# Mutating an antibody Fv against a Knoellia sinensis PqqD family protein

The target is a PqqD family protein from Knoellia sinensis, or one domain of it: MMFRVPDSVAYDVIEADSDHGIGSQAGAAETVYLLSLPDGVPLVLSGMGAILWLLAAEGVTDVASAVASATGESVGSIEPLIRDYLESLVADGLLEHRPV

The starting Fv, numbered sequentially along each chain: VH: QVQLQQSGAELARPGASVKLSCKATGYTFTDYAIQWVKQRPGQGMEWIGAIAAYSGNTRYTQKFKGKATLTADKSSSTAFMQLRSLASEDSAVYYCAREVSWYTPDNTDYWGQGTTLTVSS VL: QAVVTQESALTTSPGETVTLTCRSSTGAVTTSYYVNWVQEKPDHLFTGLIGGTSNRIPGVPARFSGSLIGDKAALTITGAQTEDEAIYFCALSILGYSVFGGGTKLTVL

Backbone model:
Amino acid sequence: MMFRVPDSVAYDVIEADSDHGIGSQAGAAETVYLLSLPDGVPLVLSGMGAILWLLAAEGVTDVASAVASATGESVGSIEPLIRDYLESLVADGLLEHRPV
Amino acid sequence: QVQLQQSGAELARPGASVKLSCKATGYTFTDYAIQWVKQRPGQGMEWIGAIAAYSGNTRYTQKFKGKATLTADKSSSTAFMQLRSLASEDSAVYYCAREVSWYTPDNTDYWGQGTTLTVSS
Amino acid sequence: QAVVTQESALTTSPGETVTLTCRSSTGAVTTSYYVNWVQEKPDHLFTGLIGGTSNRIPGVPARFSGSLIGDKAALTITGAQTEDEAIYFCALSILGYSVFGGGTKLTVL
């Protein structure tokens, strides 16, 4: 249900190229760089995957609804895909579950 | 040079199982994912699923859950797809293809040559 | 489940610009999807062309470009060449799951 960033994961968020506008604008692409310490390789998330990781990392309790609001997608059509994606991030140690 | 070499043609009876292979050469197998696609004559392409070679994590289209099982062997740089409970609709050419990123799967660049599966009574 | 639809066939001539389209039965192809374009040449030779909706895969000629036009994805070939005669598939991907279109047979005469 709820997620958090494991202590072993470092991250950095890079907004879209500033020469093309402010990266925090609606529809702007964000890129998340992740590194599992101490021996992991850098990983890159973009697009919907980056949005999902960021929402989960912030402790958002209903990530599916938050994504639907941010993107205009129907929750029912994407919720199973969101769950599978977040669980794959947990399986890879890039997120972890926490009690509600 | 990147190559995906698929196993040879298979002939099977209804109800049997078959395991198809996709051997990767020319790149670091564990840095990529492998996806599997079904193509029947006169019909389009169906995406079956994908496997992350490093972690073994899988994704499947709902239609293929329980039908297909994807595995990967890091030591031989080979991905496998097992198809079970074979029926005539499973007769097709099956392709493996390399997916550049598991986490942002938006780029399929190299394809295997295909494996023809024929299911006959 | 989404059905992805492409033109069944298109004809063009060398030097012309042609646009292939890709649409979803569930609605507009938005920026929430990644669109992949794949070329199939004779003898089952599949080659990736476009990933991430508009990102040309390294080694792909610059005449190939991908975009969103209206509610569809599009592959544009600017200055078609005879070797571009092939079948072109789009695949719509969201969160690692993909659905292929039926393919467009492009003839270059």
């Amino acid at each position: 249900m709820m997620f958090r960033v494991p202590d072993s994961v470092a991250y950095d968020v890079i907004e879209a190229d500033s020469d093309h506008g402010i990266g925090s604008q609606a529809g702007a692409a964000e890129t998340v760089y992740l590194l599992s310490l101490p021996d992991g390789v850098p990983l890159v998330l973009s697009g919907m995957g980056a949005i999902l990781w960021l929402l989960a990392a912030e402790g958002v309790t209903d990530v599916a609804s938050a994504v639907a609001s941010a993107t205009g997608e129907s929750v029912g059509s994407i919720e199973p895909l969101i769950r599978d994606y977040l669980e794959s991030l947990v399986a890879d140690g890039l997120l972890e579950h926490r009690p509600v | 040079q990147v190559q995906l070499q698929q196993s040879g043609a298979e002939l099977a009876r209804p109800g049997a199982s078959v395991k198809l292979s996709c051997k990767a050469t020319g790149y670091t197998f564990t840095d990529y994912a492998i996806q599997w696609v079904k193509q029947r004559p006169g019909q389009g392409m169906e995406w079956i699923g994908a496997i992350a070679a490093y972690s073994g994590n899988t994704r499947y289209t709902q239609k293929f859950k329980g039908k297909a099982t994807l595995t990967a062997d890091k030591s031989s740089s080979t991905a496998f797809m097992q198809l079970r409970s074979l029926a005539s609709e499973d007769s097709a050419v099956y392709y493996c293809a390399r997916e550049v990123s598991w986490y942002t799967p938006d780029n399929t660049d190299y394809w295997g040559q295909g494996t023809t599966l024929t299911v006959s009574s | 489940q989404a059905v992805v639809t492409q033109e069944s066939a298109l004809t063009t001539s060398p030097g012309e610009t042609v646009t292939l389209t890709c649409r979803s039965s569930t609605g507009a192809v938005t920026t929430s999807y990644y669109v992949n374009w794949v070329q199939e040449k004779p003898d089952h030779l599949f080659t990736g062309l476009i990933g991430g909706t508009s990102n040309r895969i390294p080694g792909v000629p610059a005449r190939f470009s991908g975009s969103l036009i209206g509610d569809k994805a599009a592959l544009t070939i600017t200055g078609a060449q005879t070797e571009d005669e092939a079948i072109y598939f789009c695949a719509l991907s969201i969160l690692g799951y993909s659905v292929f279109g039926g393919g467009t047979k492009l003839t270059v005469l």

Every structure here, and every gain, loss or neutral effect, is a computed estimate rather than a measurement.

## Light-chain CDR3

What is the predicted effect of light-chain Ile94Phe + Tyr97Leu on binding?

Result: Negative. In the starting design, Ile94 rests on target Met48, while Tyr97 lies against target Leu81 and hydrogen-bonds to Asp84. Phenylalanine adds bulk, and leucine gives up both ring and hydroxyl. The variant has no reliable modelled pose, so its contacts are unknown. The starting sequence remains the working design.

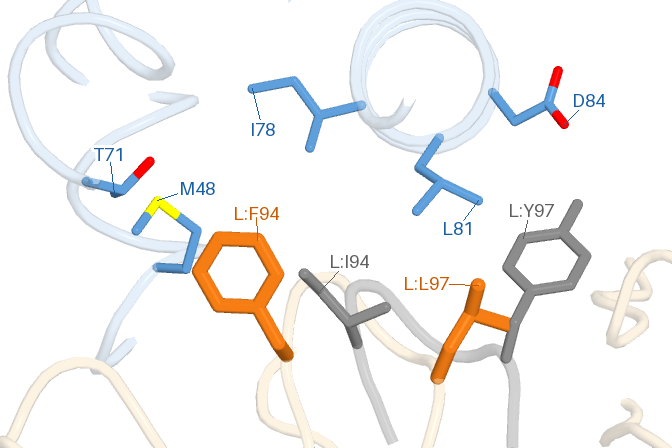
Light-chain Ile94Phe + Tyr97Leu near target Met48, Leu81 and Asp84, with old side chains gray, new ones orange and target residues blue. Each close-up shows one of several predicted models, with close polar atoms joined by dashes; the text goes by what most predictions agree on, which may be fewer bonds.

Does light-chain Tyr97Phe reduce predicted affinity for the target?

Result: Yes, it reduces it. Only the hydroxyl facing target Asp84 is removed, yet the complex can no longer be modelled with confidence. A purely hydrophobic side chain may be a poor neighbour for that carboxylate. Tyr97 stays.

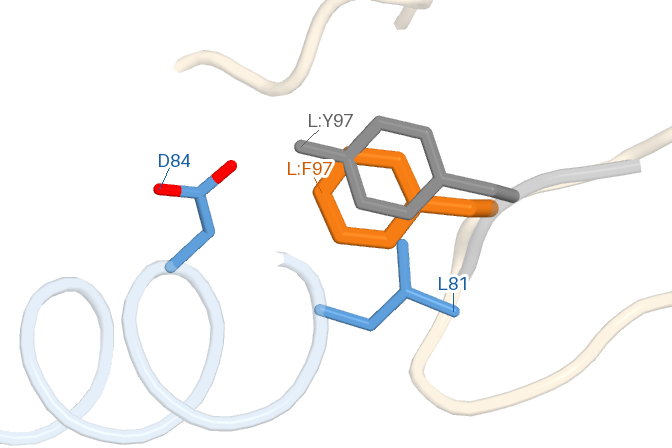
Light-chain Tyr97Phe beside target Leu81 and Asp84.

## Heavy-chain CDR2 and CDR3, with light-chain partners

Is predicted binding better after heavy-chain Tyr103Gly + Thr104Val, or not?

Result: Not. It's far worse, and the pair is dropped. In CDR3, Tyr103 nestles among target Leu43, Leu45, Leu89 and Asp92, hydrogen-bonding to Asp92 and, through its backbone, to Tyr85. Thr104 hydrogen-bonds to the backbone of target Ser46. Glycine has no side chain to bury and valine no hydroxyl, so either could contribute. No dependable pose emerges.

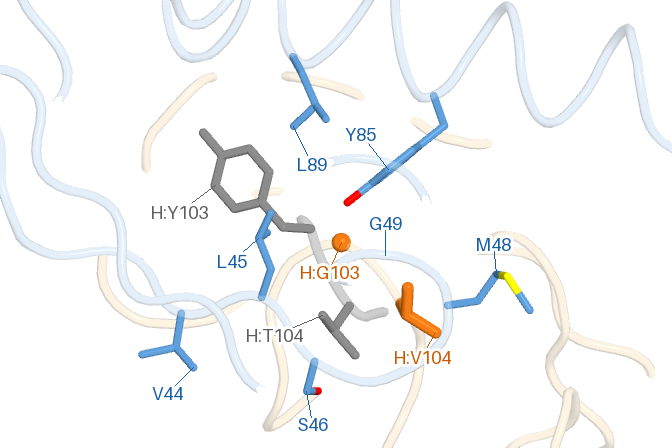
Heavy-chain Tyr103Gly + Thr104Val near target Leu45, Ser46, Tyr85 and Leu89.

Is heavy-chain Asn57Asp + light-chain Leu95Asn predicted to bind better than, worse than or the same as the working design?

Result: Much worse, so neither is kept. Asn57, in CDR2, hydrogen-bonds to target Asp92, and an aspartate could repel that residue. Leu95, in light-chain CDR3, sits in a hydrophobic patch of target Met48, Leu52, Leu81, Ile82 and Tyr85, where a polar amide would be costly to bury. Both explanations are inferences, as the variant's placement is uncertain.

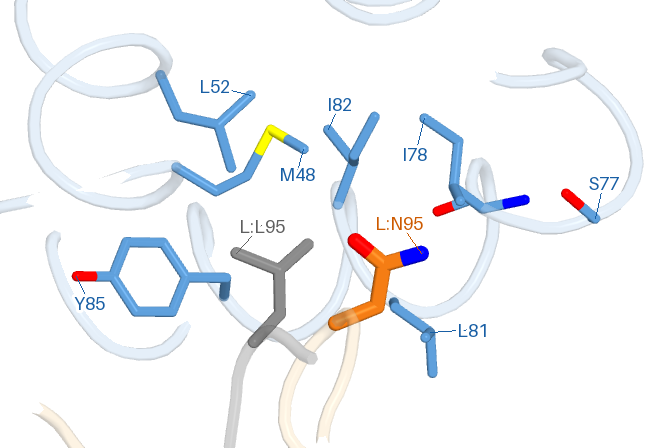
Light-chain Leu95Asn, overlaid on the working design's pose, near target Met48, Leu52, Leu81, Ile82 and Tyr85.

Can heavy-chain Asn57Lys be regarded as beneficial for modelled engagement of the target?

Result: No, it is detrimental, and Asn57 stays. Lysine could in principle turn the hydrogen bond with target Asp92 into a salt bridge, but no trustworthy pose supports one. The short, neutral amide may simply fit better than a long, charged side chain.

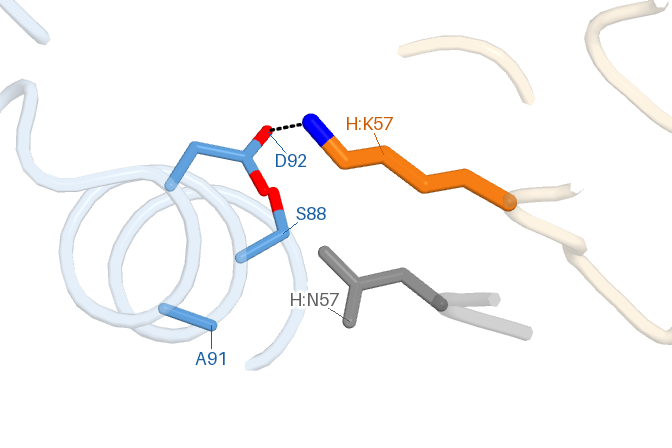
Heavy-chain Asn57Lys near target Ser88, Ala91 and Asp92.

Does heavy-chain Arg59Val + Tyr103Trp weaken or strengthen predicted binding?

Result: It weakens it greatly, and both are discarded. Arg59, in CDR2, only grazes target Tyr85 and Ser88. Tryptophan keeps position 103 aromatic, but it is larger and lacks the hydroxyl suited to target Asp92. It may fit the leucine-lined site badly, though with an unresolved pose and a second mutation, that is conjecture.

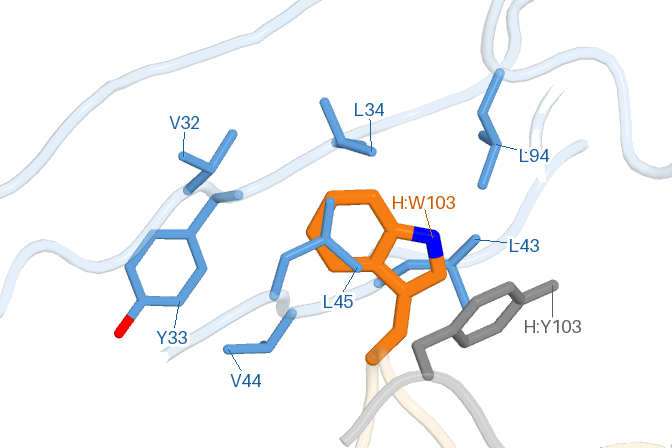
Heavy-chain Tyr103Trp, overlaid on the working design's pose, near target Leu43, Leu45 and Leu94.

What effect is heavy-chain Ser55Arg + Tyr103Leu expected to have on binding?

Result: Strongly negative, leaving the working design unchanged. Ser55, in CDR2, just brushes target Asp92, and arginine would bring an opposite charge nearby. Leucine at 103 is hydrophobic but has neither tyrosine's reach nor its hydroxyl. With no convincing pose, the two effects cannot be separated.

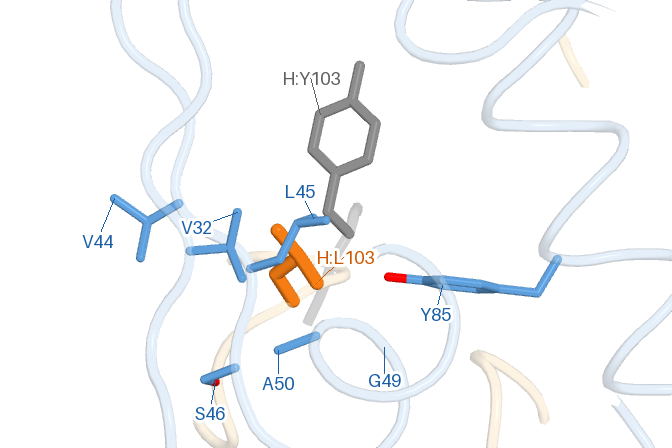
Heavy-chain Tyr103Leu, overlaid on the working design's pose, near target Val44, Leu45 and Tyr85.

Does heavy-chain Asn57Lys + light-chain Thr30Asn lower computed affinity?

Result: Yes, it lowers it, and neither carries forward. Thr30, in light-chain CDR1, has no lasting target contact in the working design. Lysine again replaces the amide bonded to target Asp92, and again the pose is uncertain. The outcome resembles that of Asn57Lys alone, with no sign of rescue by Thr30Asn.

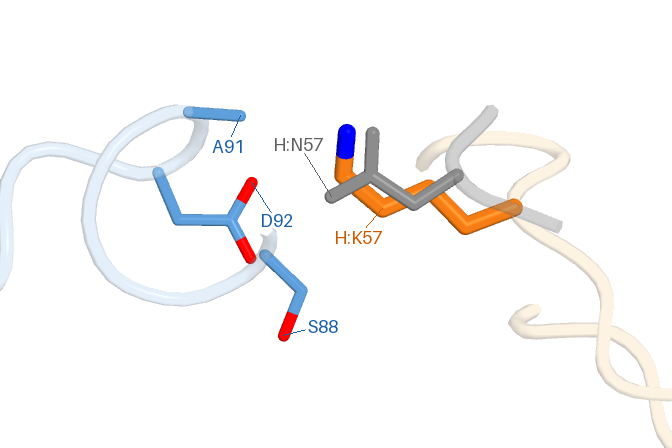
Heavy-chain Asn57Lys beside target Ser88, Ala91 and Asp92.

Is modelled binding better after heavy-chain Tyr103Val + light-chain Ser32Glu?

Result: No, it's much worse, and the pair is set aside. Valine is probably too short to span the site from target Leu43 to Asp92. Ser32, in light-chain CDR1, lightly touches target Met48 and Thr71, so glutamate would put a charge by a partly hydrophobic surface. The model cannot place this variant reliably.

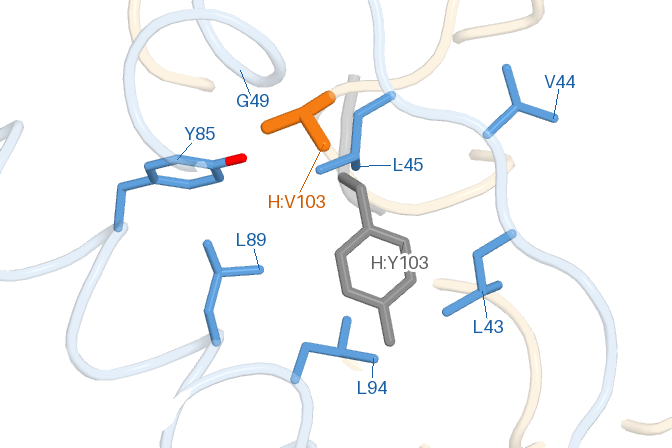
Heavy-chain Tyr103Val near target Leu43, Leu45, Tyr85 and Leu89.

How does heavy-chain Tyr103Phe + light-chain Tyr34Trp compare with the working design in predicted binding?

Result: Far worse, so both tyrosines stay. Phenylalanine keeps the ring at 103 but has no hydroxyl to offer target Asp92. Tyr34, in light-chain CDR1, hydrogen-bonds to the backbone of target Ser46 and Gly47, an arrangement tryptophan is unlikely to copy. No settled pose shows which change matters more.

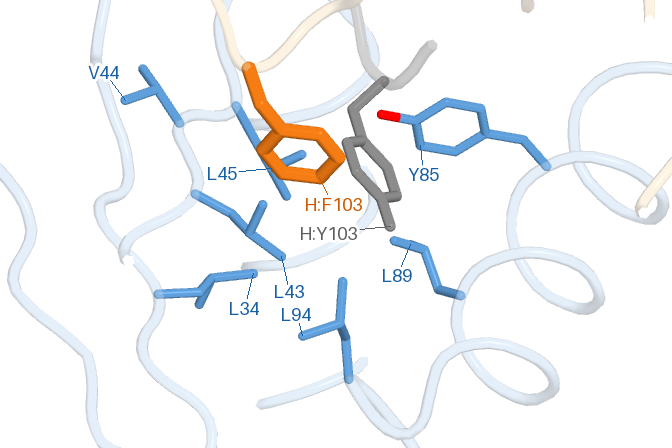
Heavy-chain Tyr103Phe, overlaid on the working design's pose, near target Leu43, Leu45, Tyr85 and Leu89.

## Light-chain CDR1 and the CDR3 loops

Can light-chain Tyr34Glu + Tyr97His be regarded as beneficial for predicted engagement?

Result: Yes, it is beneficial, and both enter the working design. Glu34 gives up the hydrogen bonds to target Ser46 and Gly47 and makes no steady contact. His97 still leans on target Leu81 but lacks the bond to Asp84. These contacts do not explain the gain, though they suggest those bonds are dispensable. Unlike leucine or phenylalanine, histidine keeps position 97 polar, which may help.

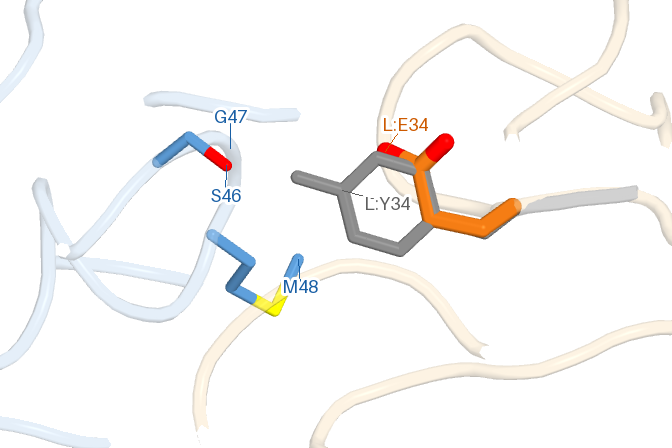
Light-chain Tyr34Glu beside target Ser46, Gly47 and Met48.

Does light-chain Ser32Phe + Ile94Leu weaken or strengthen computed binding?

Result: Neither; it's about steady, and the pair is not adopted. Phe32 presses against target Met48, Ala70 and Thr71, where serine made only glancing contact. Leu94 meets target Met48 as isoleucine did, and light-chain Thr26 gains a hydrogen bond to target Glu73. The added contacts bring no clear predicted benefit.

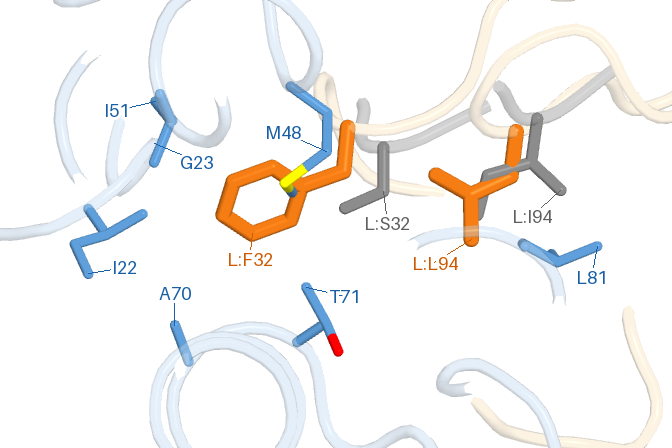
Light-chain Ser32Phe + Ile94Leu near target Met48, Ala70 and Thr71.

What is the predicted effect of heavy-chain Glu99Pro + light-chain Ser32Phe on binding?

Result: Positive, and both carry forward. Position 99, in heavy-chain CDR3, has no steady target contact before or after. The pose shifts, and Phe32 now settles among target Met48, Val67, Thr71, Glu73, Ile78, Leu81 and Ile82, a largely hydrophobic pocket that suits its ring. Heavy-chain Ser101 and light-chain Glu34 gain hydrogen bonds to the backbones of target Val44 and Met48, respectively. Heavy-chain Tyr103 loses its hydrogen bonds to target Tyr85 and Ser88, and light-chain Leu95 leaves target Ile82. Proline may reshape its loop to allow this pose, but neither mutation is tested alone.

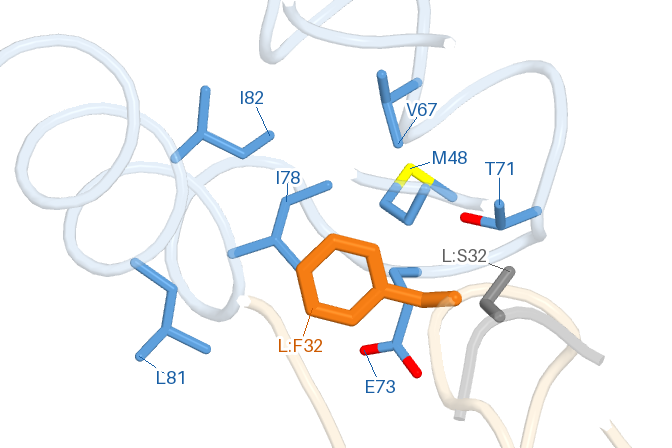
Light-chain Ser32Phe among target Met48, Val67, Thr71, Ile78, Leu81 and Ile82.

Does heavy-chain Pro105Ile reduce the binder's predicted affinity?

Result: No, it raises it, and Ile105 joins the working design. Neither residue at this CDR3 position holds a contact with the target. Elsewhere, heavy-chain Tyr103 moves against target Asp92 and light-chain Leu95 regains target Ile82. Heavy-chain Thr104 loses its bond to target Ser46, and light-chain Ile94 parts from target Met48. The effect seems indirect, perhaps because removing proline lets the loop adjust.

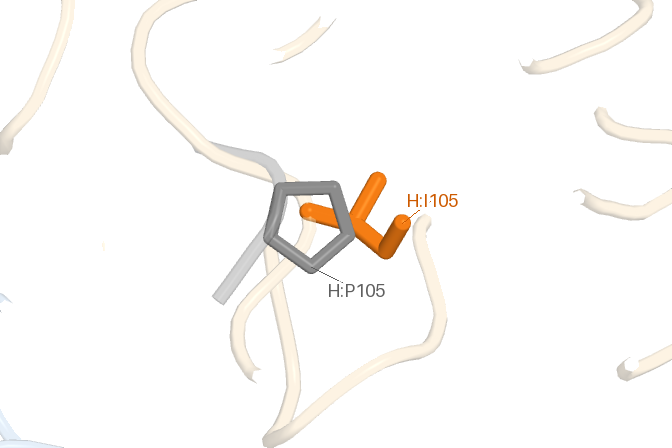
Heavy-chain Pro105Ile, with no target residue close enough to be drawn.

Is predicted binding better after light-chain Phe32Tyr, or not?

Result: Not. It's far worse, so Phe32 stays. Tyr32 hydrogen-bonds to target Thr71 and the Glu73 backbone and reaches Val75, but loses Leu81 and Ile82. The pose shifts, bringing light-chain Ile94 onto target Ile78. Heavy-chain Tyr54 and Tyr103 lose their packing with target Val41 and Asp92, respectively, and light-chain Thr30 loses its bond to target Glu73. The hydroxyl probably draws the ring out of the pocket toward polar partners.

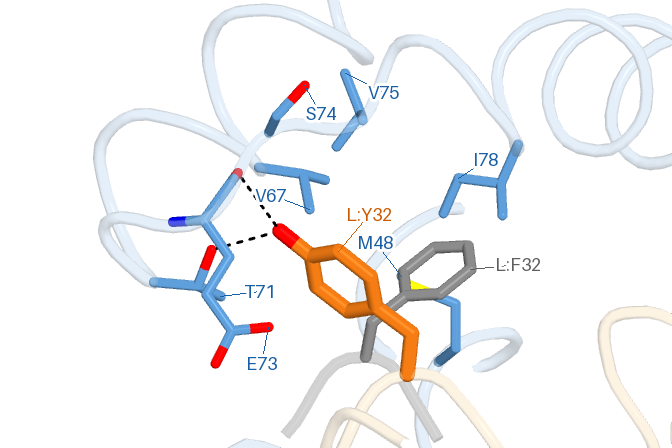
Light-chain Phe32Tyr near target Met48, Val67, Thr71, Glu73, Val75 and Ile78.

## What this target wants

The best design carries heavy-chain Glu99Pro + Pro105Ile and light-chain Ser32Phe + Tyr34Glu + Tyr97His. It is predicted to bind far better than the start, with moderate confidence in the modelled interface.

Its sequence: VH: QVQLQQSGAELARPGASVKLSCKATGYTFTDYAIQWVKQRPGQGMEWIGAIAAYSGNTRYTQKFKGKATLTADKSSSTAFMQLRSLASEDSAVYYCARPVSWYTIDNTDYWGQGTTLTVSS VL: QAVVTQESALTTSPGETVTLTCRSSTGAVTTFYEVNWVQEKPDHLFTGLIGGTSNRIPGVPARFSGSLIGDKAALTITGAQTEDEAIYFCALSILGHSVFGGGTKLTVL

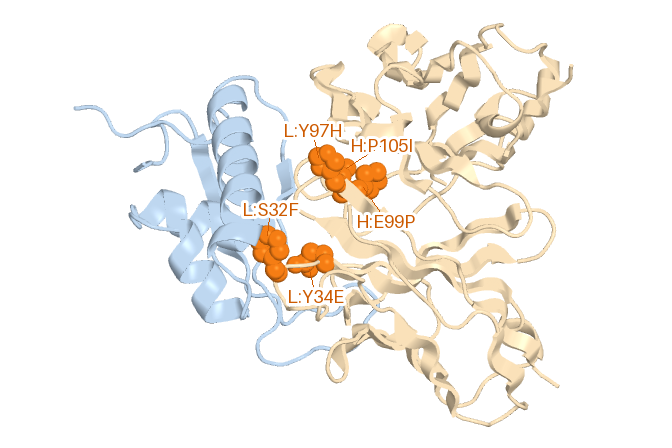
The whole final complex, with the target pale blue, the binder pale orange and side chains that differ from the start as orange spheres.

The predictions favor three anchors. Heavy-chain Tyr103 sets its ring among target Leu43, Leu45, Tyr85, Leu89 and Leu94 and hydrogen-bonds to Asp92. Every variant replacing it fares far worse, although each has a second mutation. Light-chain Leu95 supplies a hydrophobic side chain for target Met48, Leu52, Leu81, Ile82 and Tyr85. Light-chain Phe32 fills the adjoining pocket toward target Val67 and Ile78, where the plain ring is preferred to tyrosine.

Around these, the models favor hydrogen bonds from heavy-chain Ser101 and light-chain Glu34 to the target backbone, and from light-chain Thr30 to target Glu73. They also favor Pro99 and Ile105 in heavy-chain CDR3, probably for loop shape, and a polar ring at light-chain 97.

The predictions argue against charged residues at heavy-chain 57, purely hydrophobic ones at light-chain 97 and, less certainly, a polar one at light-chain 95. They also warn against trading hydrophobic burial at light-chain 32 for extra hydrogen bonds.